# Mutating a minibinder against a DUF1311 domain-containing protein

The target is a DUF1311 domain-containing protein from Rhodobacterales.

Target sequence: MTIRTATCAALLLCGLTAPQAQAASADLSLDALIDCARGPASSGVMCISEALEPCDAVVPETPAVAALCYQEARQSFEADFPAALDAVEAKEGEATGAEARIVVRYEVLTRALLCDRDTELLALKGGTEGEITRQKARCMTLVTGDTWLRLRLTTAPRPKP

Starting binder sequence: MADDVFEFFRKNRGKEFSFEEINSIFQEMKKELKKGAFTDEQEKIFLEVFRIYAKPRLEEILA

Modelled complex:
């Protein structure tokens, strides 16, 4: 007689699972993103894209859930920008820190225009408001995260060859 | 906004909200999303607010 591996825990989880929706979250570790980007065959954008998979997996029918998921990831990067810029100033001096603040601001603003361009192209192709908002939320998160990551890499210790 | 933050926004659509006002509206809508799925109309209104809320505000972030 063979014991079946289907467990009462699976049935209990199904019975205990309320309709949940309505949250998805990228499990961001900012240190893990830095480590990923310093890996031998990685790019920062690819590392961030992989971390956003929980947001990418949200079904098309709930674009608000997806947009919030991306926005929360974006907020994690934004919350660390002051510390990342302070680290540049501490390592390289006040003048270099001031330059970095200007460069980062214009880099984000300039690349955000490309997100706006992509939004207009999607609208022209008949994208719904949900699809458009979701795509823009993802695009802005990638722009923000990539800029943050490149800034952090300038002050992180480099792995030795 | 105890009764319905979605009705509040609908009645005031077209007003230029400050960021503080948009943030307050957005946080209330986020609470409602955590309670359960949006109706189609709630989804549309949320997306309108989200597009305003999510605009870059780099002067405050990078100051």
């Amino acid at each position: 007689m063979t014991i079946r591996t289907a467990t009462c825990a699976a049935l209990l989880l199904c019975g205990l699972t309320a309709p949940q929706a309505q949250a998805a979250s990228a499990d961001l570790s900012l240190d893990a993103l830095i480590d990923c980007a310093r890996g031998p065959a990685s790019s920062g954008v690819m590392c961030i894209s992989e971390a956003l998979e929980p947001c990418d997996a949200v079904v098309p029918e709930t674009p608000a859930v997806a947009a919030l998921c991306y926005q929360e990831a974006r907020q994690s990067f934004e919350a660390d920008f002051p510390a990342a810029l302070d680290a540049v100033e501490a390592k390289e001096g006040e003048a270099t820190g001031a330059e970095a603040r200007i460069v980062v601001r214009y880099e984000v603003l300039t690349r955000a225009l490309l997100c706006d361009r992509d939004t207009e192209l999607l609208a022209l192709k008949g994208g719904t408001e949900g699809e458009i908002t979701r795509q823009k939320a993802r695009c802005m998160t990638l722009v923000t995260g990539d800029t943050w990551l490149r800034l952090r890499l300038t002050t992180a210790p480099r792995p030795k060859p | 906004m105890a009764d319905d933050v979605f009705e509040f926004f609908r009645k005031n659509r077209g007003k230029e909200f400050s960021f503080e006002e948009i943030n307050s509206i957005f946080q209330e809508m986020k609470k409602e999303l955590k309670k359960g799925a949006f109706t189609d109309e709630q989804e549309k209104i949320f997306l309108e607010v989200f597009r305003i809320y999510a605009k870059p505000r780099l002067e405050e972030i990078l100051a």

All structures and binding outcomes here are computed predictions, not laboratory measurements.

## Trial 1: F38T and A54L

What's the binding verdict on F38T with A54L?

Prediction: Unfavorable, with much weaker binding than the starting sequence. The binder's loop residue Phe38 rests on target Ala64, and Ala54, in helix 3, hydrogen-bonds through its backbone to target Arg74. The variant cannot be placed reliably. Threonine may cover too little surface, or leucine may crowd the backbone contact.

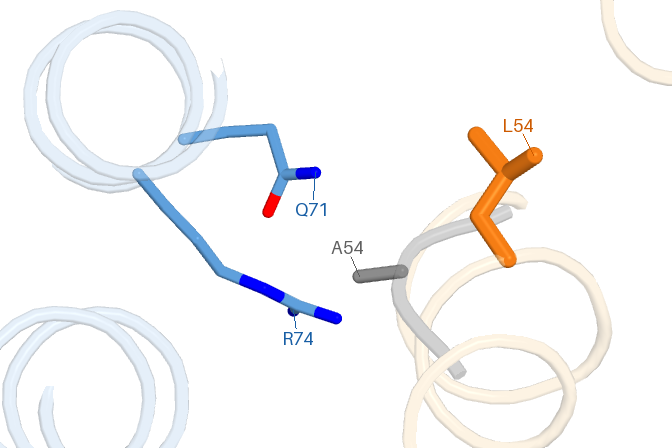
A54L, overlaid on the earlier pose near Gln71 and Arg74, with the old side chain gray, the new one orange and target residues blue. In every panel, a dashed line is a polar contact in that particular model; a bond that most other predictions lack is treated as absent in the text.

## Trial 2: A37P and L47Y

Which better describes the A37P/L47Y variant: a stronger binder than the parent sequence, or a weaker one?

Prediction: A stronger binder. In helix 3, Tyr47 keeps leucine's contacts with target Ala64 and Thr133 and adds Glu129 and Gly130. A ring with a polar tip plausibly suits this partly polar patch. In the binder's loop, Pro37 settles against target Gln22, which alanine only grazed. Either could help, even as binder Glu43 loses its hold on target Pro63 and Ala64. Both mutations enter the parent sequence.

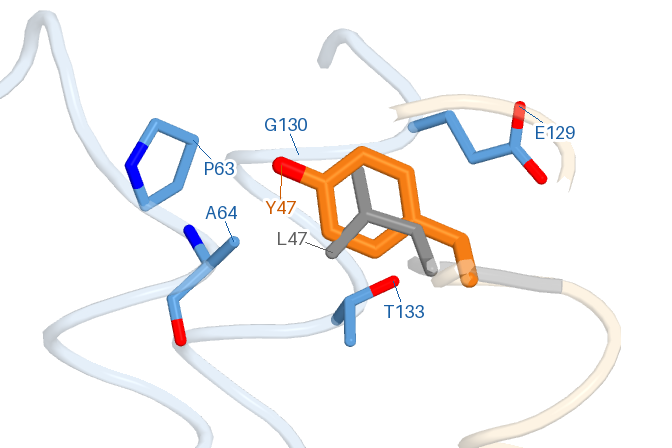
L47Y beside target Pro63, Ala64, Glu129, Gly130 and Thr133.

## Trial 3: L33E and F50E

What happens to binding of the target when the binder carries L33E and F50E?

Prediction: Binding probably deteriorates sharply. Leu33, in binder helix 2, covers target Ala64 and Val65, while Phe50, in helix 3, spans target Ala67, Gln71, Thr133 and Ala137. No convincing complex emerges, likely because burying charges on these uncharged surfaces is costly.

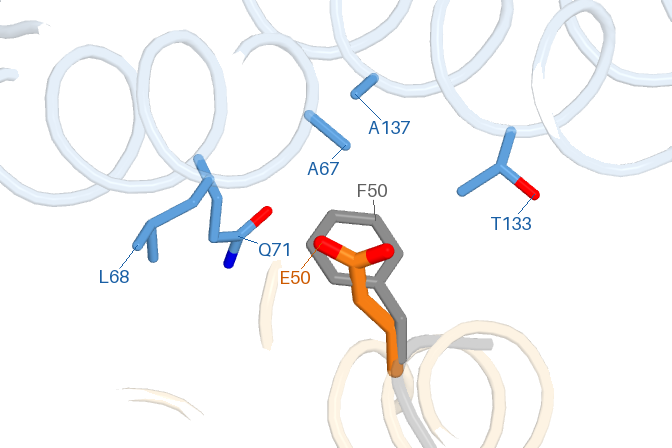
F50E, overlaid on the earlier pose near target Ala67, Gln71, Thr133 and Ala137.

## Trial 4: L33I, E43Q, Y53R and L58F

What's the verdict on L33I, E43Q, Y53R and L58F together?

Prediction: Unfavorable, with far weaker binding. The parent's Tyr53 lies against target Gln71 and hydrogen-bonds to Gln75, and its Leu58, in helix 4, nestles among target Arg105, Val108 and Leu109. The variant has no dependable pose. Losing the tyrosine ring or reshaping either leucine could spoil the fit; binder Glu43 was already marginal.

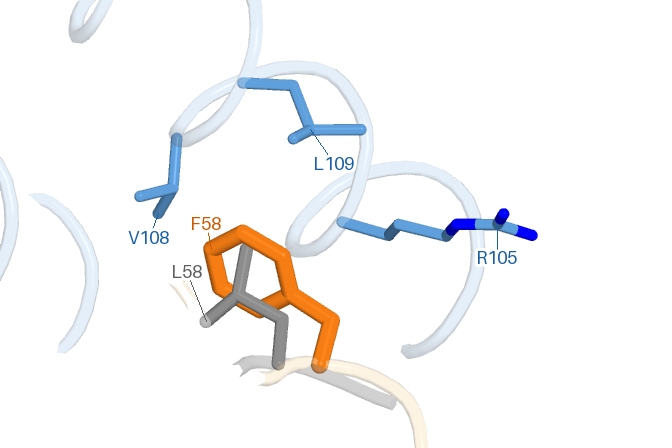
L58F beside target Arg105, Val108 and Leu109.

## Trial 5: L33Y and P37S

Is the L33Y/P37S variant a stronger binder than the parent sequence, or a weaker one?

Prediction: A much weaker one. Binder Tyr33 keeps target Ala64 and Val65 and reaches Leu68, but Ser37 lets go of target Gln22. The salt bridge from binder Lys30 to target Glu72 also disappears. Touching more residues need not mean fitting better.

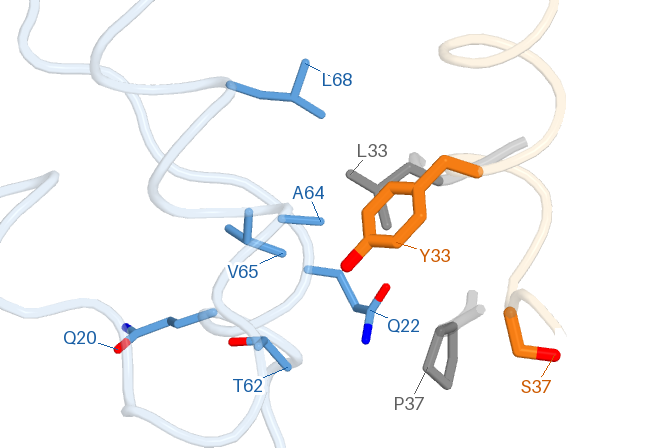
L33Y and P37S near target Gln22, Ala64, Val65 and Leu68.

## Trial 6: A2G, F50L, R51Q and Y53F

What happens to binding with A2G, F50L, R51Q and Y53F?

Prediction: It probably falls steeply. Binder Leu50 retains target Gln71 and Thr133 but misses Ala67 and Ala137. Neutral Gln51 gives up the salt bridge to target Glu129, and Phe53 lacks the hydroxyl that bonded to target Gln75, though its backbone now bonds to Arg74. Binder position 2 stays off the interface, so the helix 3 losses are the likelier cause.

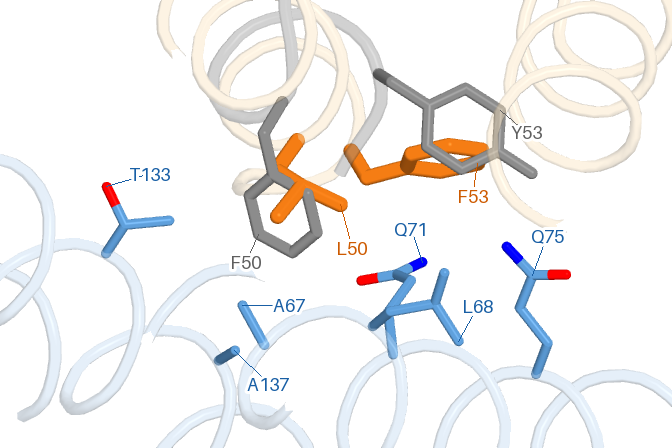
F50L and Y53F near target Ala67, Gln71, Gln75, Thr133 and Ala137.

## Trial 7: P56L and E59R

What's the binding verdict on P56L with E59R?

Prediction: Unfavorable, with weaker binding. Binder Pro56 and Glu59 only brush the target, and neither replacement holds a contact. Binder Arg57 gains a salt bridge to target Glu78, but Ala54 loses its bond to target Arg74, and Leu62 leaves target Phe81 and Val104. The loop proline may help position helix 4.

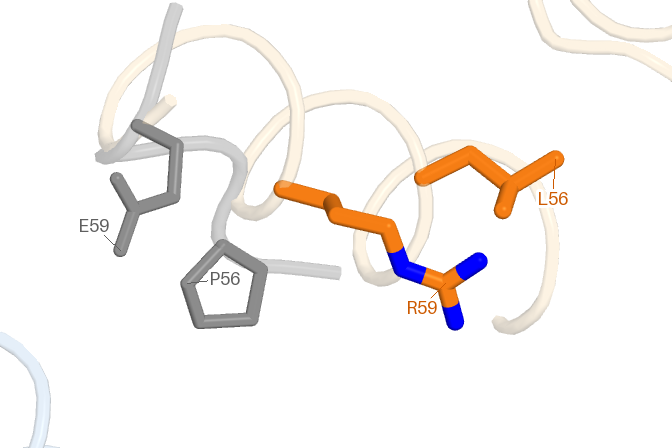
P56L and E59R, with the old binder overlaid on the new pose and no target residue close enough to draw.

## Trial 8: L33F, P37S, K55R and P56E

Do L33F, P37S, K55R and P56E make a stronger binder than the parent sequence, or a weaker one?

Prediction: A far weaker one. Binder Phe33 adds target Leu68, but Ser37 loses target Gln22, and Arg55 and Glu56 make no lasting contact. The binder shifts on the target, and its Leu62 trades target Phe81 for Val108. Removing both prolines may loosen the loops.

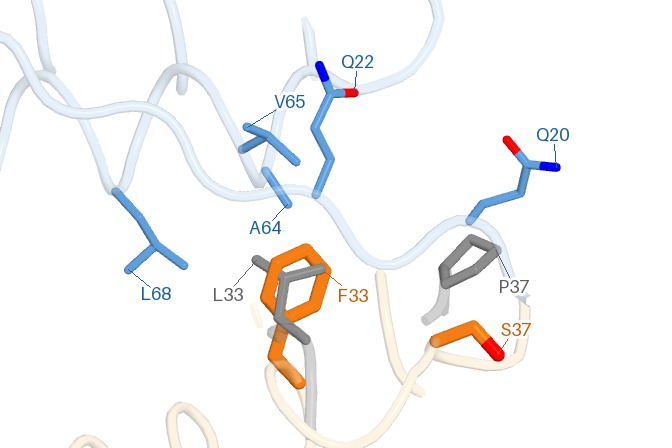
L33F and P37S near target Gln22, Ala64, Val65 and Leu68.

## Trial 9: A54Q and I61N

What happens when the binder carries A54Q and I61N?

Prediction: Binding probably deteriorates greatly. Binder Gln54 keeps the backbone bond to target Arg74 and reaches Lys136, while Tyr53 loses its bond to target Gln75. In helix 4, Ile61 lay against target Glu78 and Phe81, whereas polar Asn61 merely skims Glu78 and Pro82. Lost hydrophobic packing and extra bulk at 54 could both contribute.

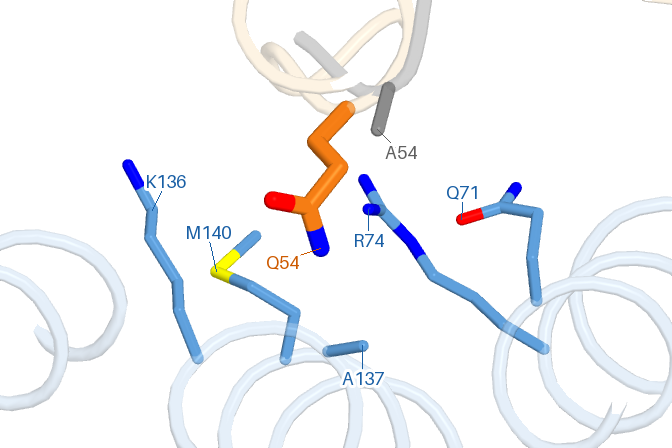
A54Q near target Gln71, Arg74, Lys136, Ala137 and Met140.

## Trial 10: Y47N, Y53S, L58K and I61K

What's the verdict on Y47N, Y53S, L58K and I61K?

Prediction: Unfavorable, with much weaker binding and no trustworthy pose. Small polar residues replace the binder rings that covered target Thr133 and Gln71. Lysines replace the hydrophobic side chains facing target Val108, Leu109 and Phe81. Packing presumably suffers along both helices.

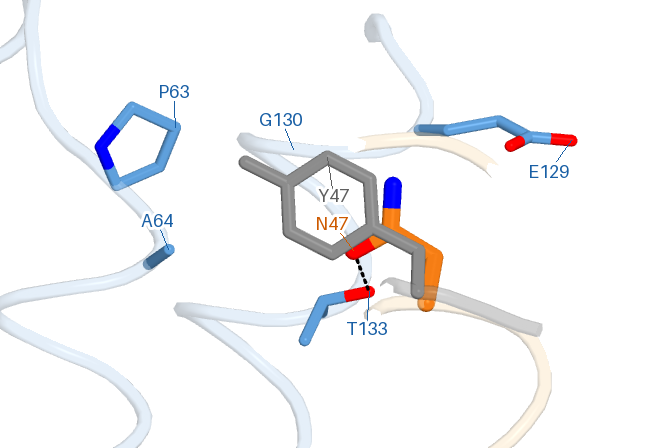
Y47N beside target Ala64, Glu129, Gly130 and Thr133.

## Trial 11: F46I, F50L, L58K and I61M

Is the F46I/F50L/L58K/I61M variant a stronger or weaker binder than the parent sequence?

Prediction: A far weaker one, with no well-defined placement. The binder loses the rings of Phe46, on target Ala64, and Phe50, between target Ala67 and Ala137. Lys58 brings positive charge toward target Arg105, and Met61 is floppier than isoleucine. Any of these could be responsible.

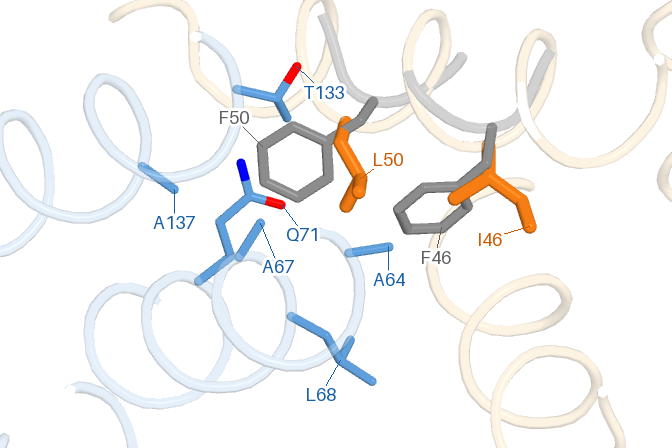
F50L and F46I near target Ala64, Ala67, Gln71, Thr133 and Ala137.

## Trial 12: L33F and K55N

What happens to binding with L33F and K55N?

Prediction: It probably deteriorates. Binder Phe33 adds target Gln22 and Leu68 to leucine's contacts. Where Lys55 grazed target Arg74, Asn55 hydrogen-bonds to target Lys136. However, binder Lys30 and Arg51 lose their salt bridges to target Glu72 and Glu129. The new contacts may come at the expense of the overall fit.

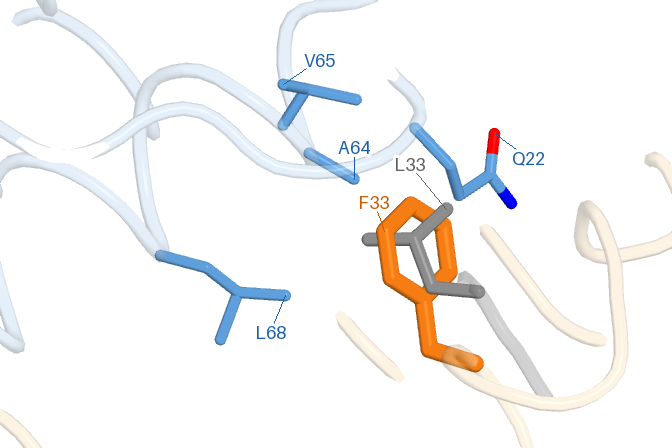
L33F beside target Gln22, Ala64, Val65 and Leu68.

## Trial 13: L33N and P37S

What's the binding verdict on L33N with P37S?

Prediction: Unfavorable, with far weaker binding and an uncertain pose. A polar amide seems a poor match for target Ala64 and Val65, and the binder also loses the proline that met target Gln22. P37S accompanies large drops in trials 5 and 8 too, but never appears alone.

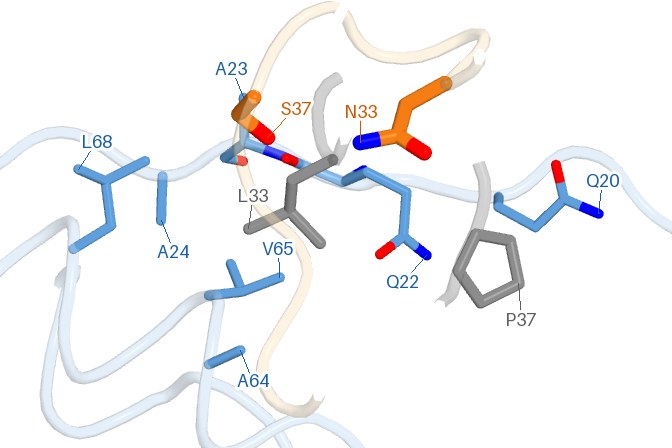
L33N and P37S, overlaid on the earlier pose near target Gln22, Ala64, Val65 and Leu68.

## Trial 14: L33I, K44Q, F46M and R51Y

Do L33I, K44Q, F46M and R51Y give a stronger binder than the parent sequence, or a weaker one?

Prediction: A much weaker one that cannot be placed with confidence. Binder Ile33 and Met46 reshape the surface facing target Ala64. Tyr51 and Gln44 remove the positive charges near target Glu129, including Arg51's salt bridge. Either set of changes might explain the drop.

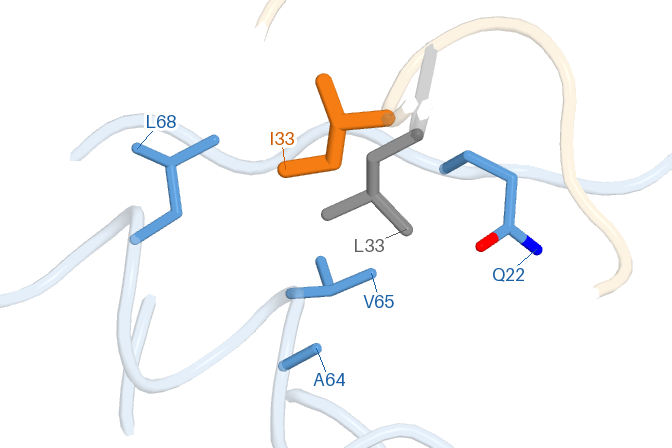
L33I, overlaid on the earlier pose near target Gln22, Ala64, Val65 and Leu68.

## Trial 15: G36H and Y47V

What happens when the binder carries G36H and Y47V?

Prediction: Binding probably drops sharply. Binder Val47 still meets target Glu129 and Thr133 but loses Ala64 and Gly130, although Glu43 regains contact with target Pro63 and Ala64. His36 holds no contact where glycine skimmed target Gln20 and Gln22. Valine is likely too short, and the loop may also need glycine's flexibility.

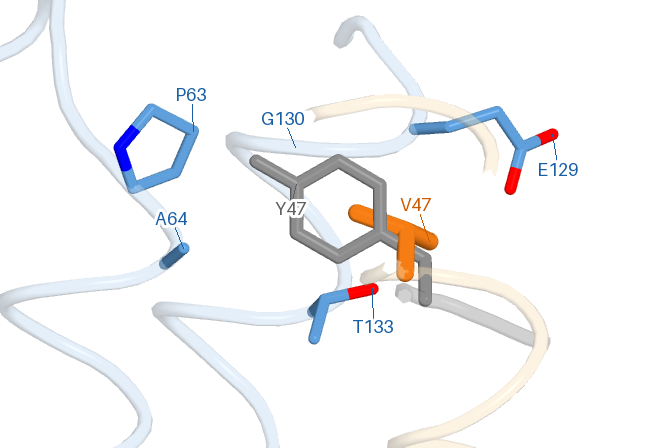
Y47V beside target Pro63, Ala64, Glu129, Gly130 and Thr133.

## Trial 16: L33N, K34E, E43Q and L58Q

What's the verdict on L33N, K34E, E43Q and L58Q?

Prediction: Unfavorable, with much weaker binding and no reliable pose. Binder Lys34 and Glu43 contact the target only faintly. The likelier problem is that polar amides replace the leucines covering target Ala64 and Val65 at one end and Val108 and Leu109 at the other.

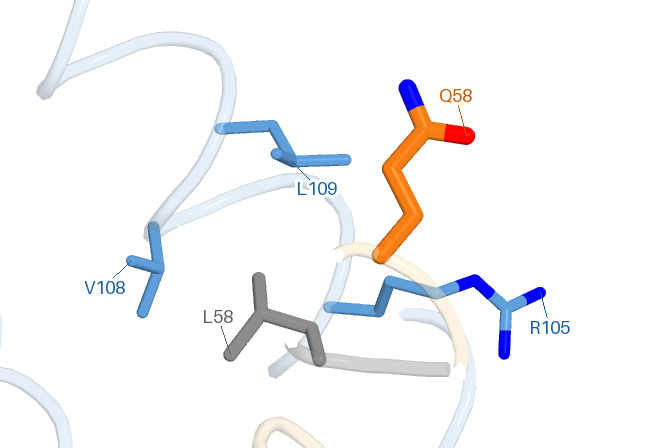
L58Q beside target Arg105, Val108 and Leu109.

## Trial 17: S24P, E28K, K30A and A54S

Is the S24P/E28K/K30A/A54S variant a stronger or weaker binder than the parent sequence?

Prediction: A stronger binder. Binder Ala30 still touches target Leu68 but cannot pair with Glu72. Binder Lys34 takes over that salt bridge and, along with Leu33, closes onto Leu68, perhaps using the room alanine leaves. Small Ser54 preserves the backbone bond to target Arg74, and binder positions 24 and 28 remain off the interface. No mutation can be credited alone, and all four join the parent sequence.

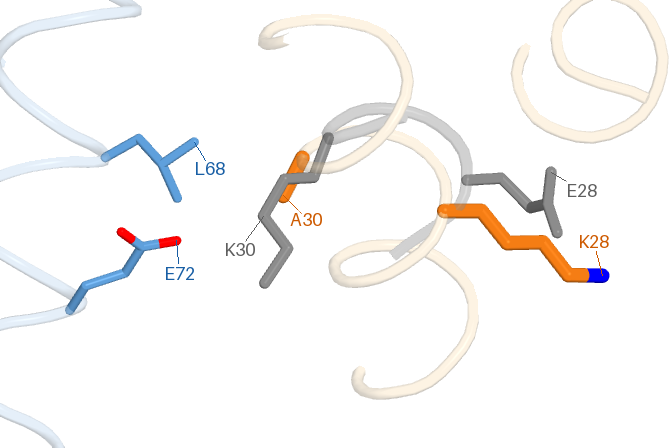
K30A and E28K, with target Leu68 and Glu72.

## Trial 18: E7K and L58Q

What happens to binding with E7K and L58Q?

Prediction: It probably deteriorates severely, leaving no credible pose. Glu7, in binder helix 1, has no steady target contact, whereas Leu58 sits on target Val108 and Leu109. Putting a polar group on that hydrophobic patch is the likelier cause, though the charge reversal could matter.

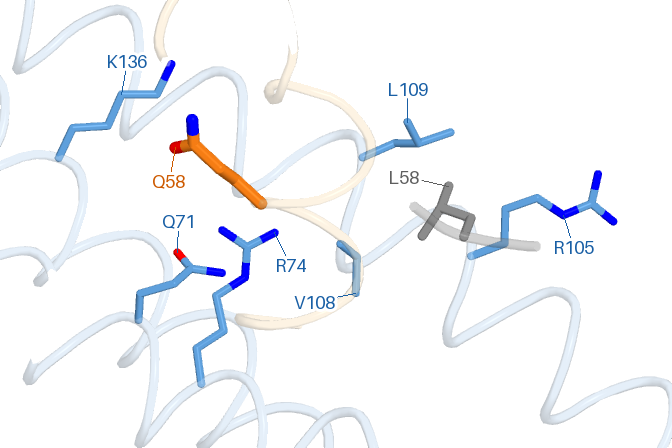
L58Q, overlaid on the earlier pose near target Arg105, Val108 and Leu109.

## Trial 19: K11E and M29I

What's the binding verdict on K11E with M29I?

Prediction: Unfavorable, with weaker binding. These positions, in binder helices 1 and 2, make no steady target contact before or after mutation, so the contacts do not explain the result.

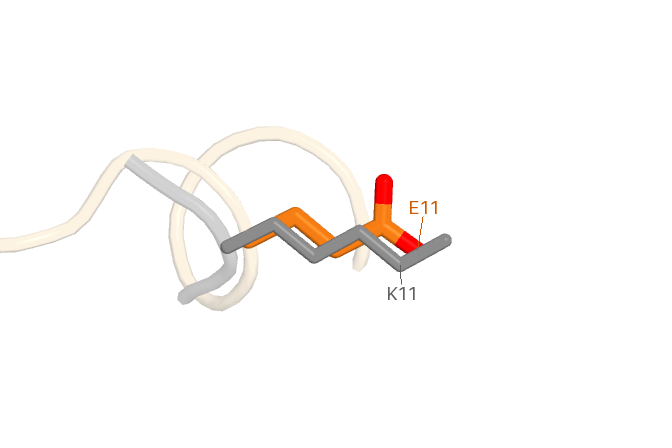
K11E, with no target residue close enough to draw.

## The final design

The best design comes from trial 17 and carries S24P, E28K, K30A, A37P, L47Y and A54S. It has a confidently modelled interface and is predicted to bind far better than the starting sequence.

Final binder sequence: MADDVFEFFRKNRGKEFSFEEINPIFQKMAKELKKGPFTDEQEKIFYEVFRIYSKPRLEEILA

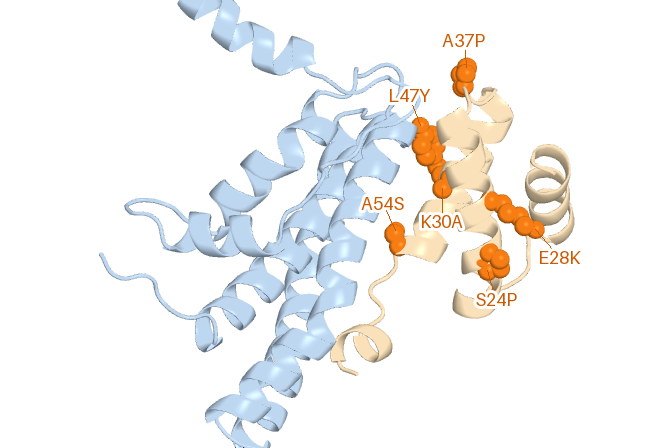
The final complex, with the target pale blue, the binder pale orange and the side chains that differ from the start as orange spheres.

## What does this target want from a binder?

The predictions favor hydrophobic packing along three binder helices. In helix 2, Phe26, Ala30 and Leu33 gather around target Leu68, with Leu33 also covering Ala64 and Val65. Helix 3 favors aromatic rings: Phe46 on target Ala64, Tyr47 across Ala64, Gly130 and Thr133, Phe50 between Ala67 and Ala137, and Tyr53 on Gln71. Helix 4 favors aliphatic side chains: Leu58 on target Val108 and Leu109, Ile61 on Phe81, and Leu62 near Val104.

Positive charges suit the target's glutamates, with binder Lys34 pairing with Glu72 and Arg51 with Glu129. Binder position 54, whose backbone bonds to target Arg74, appears to do best with alanine or serine.

The predictions disfavor polar or charged replacements at binder positions 33, 50, 58 and 61, smaller side chains at 47 and 50, and removal of the loop prolines at 37 and 56. Even hydrophobic substitutes for Leu33 and Leu58 appear only in variants predicted to bind more weakly. Because every trial combines mutations, these preferences remain inferences.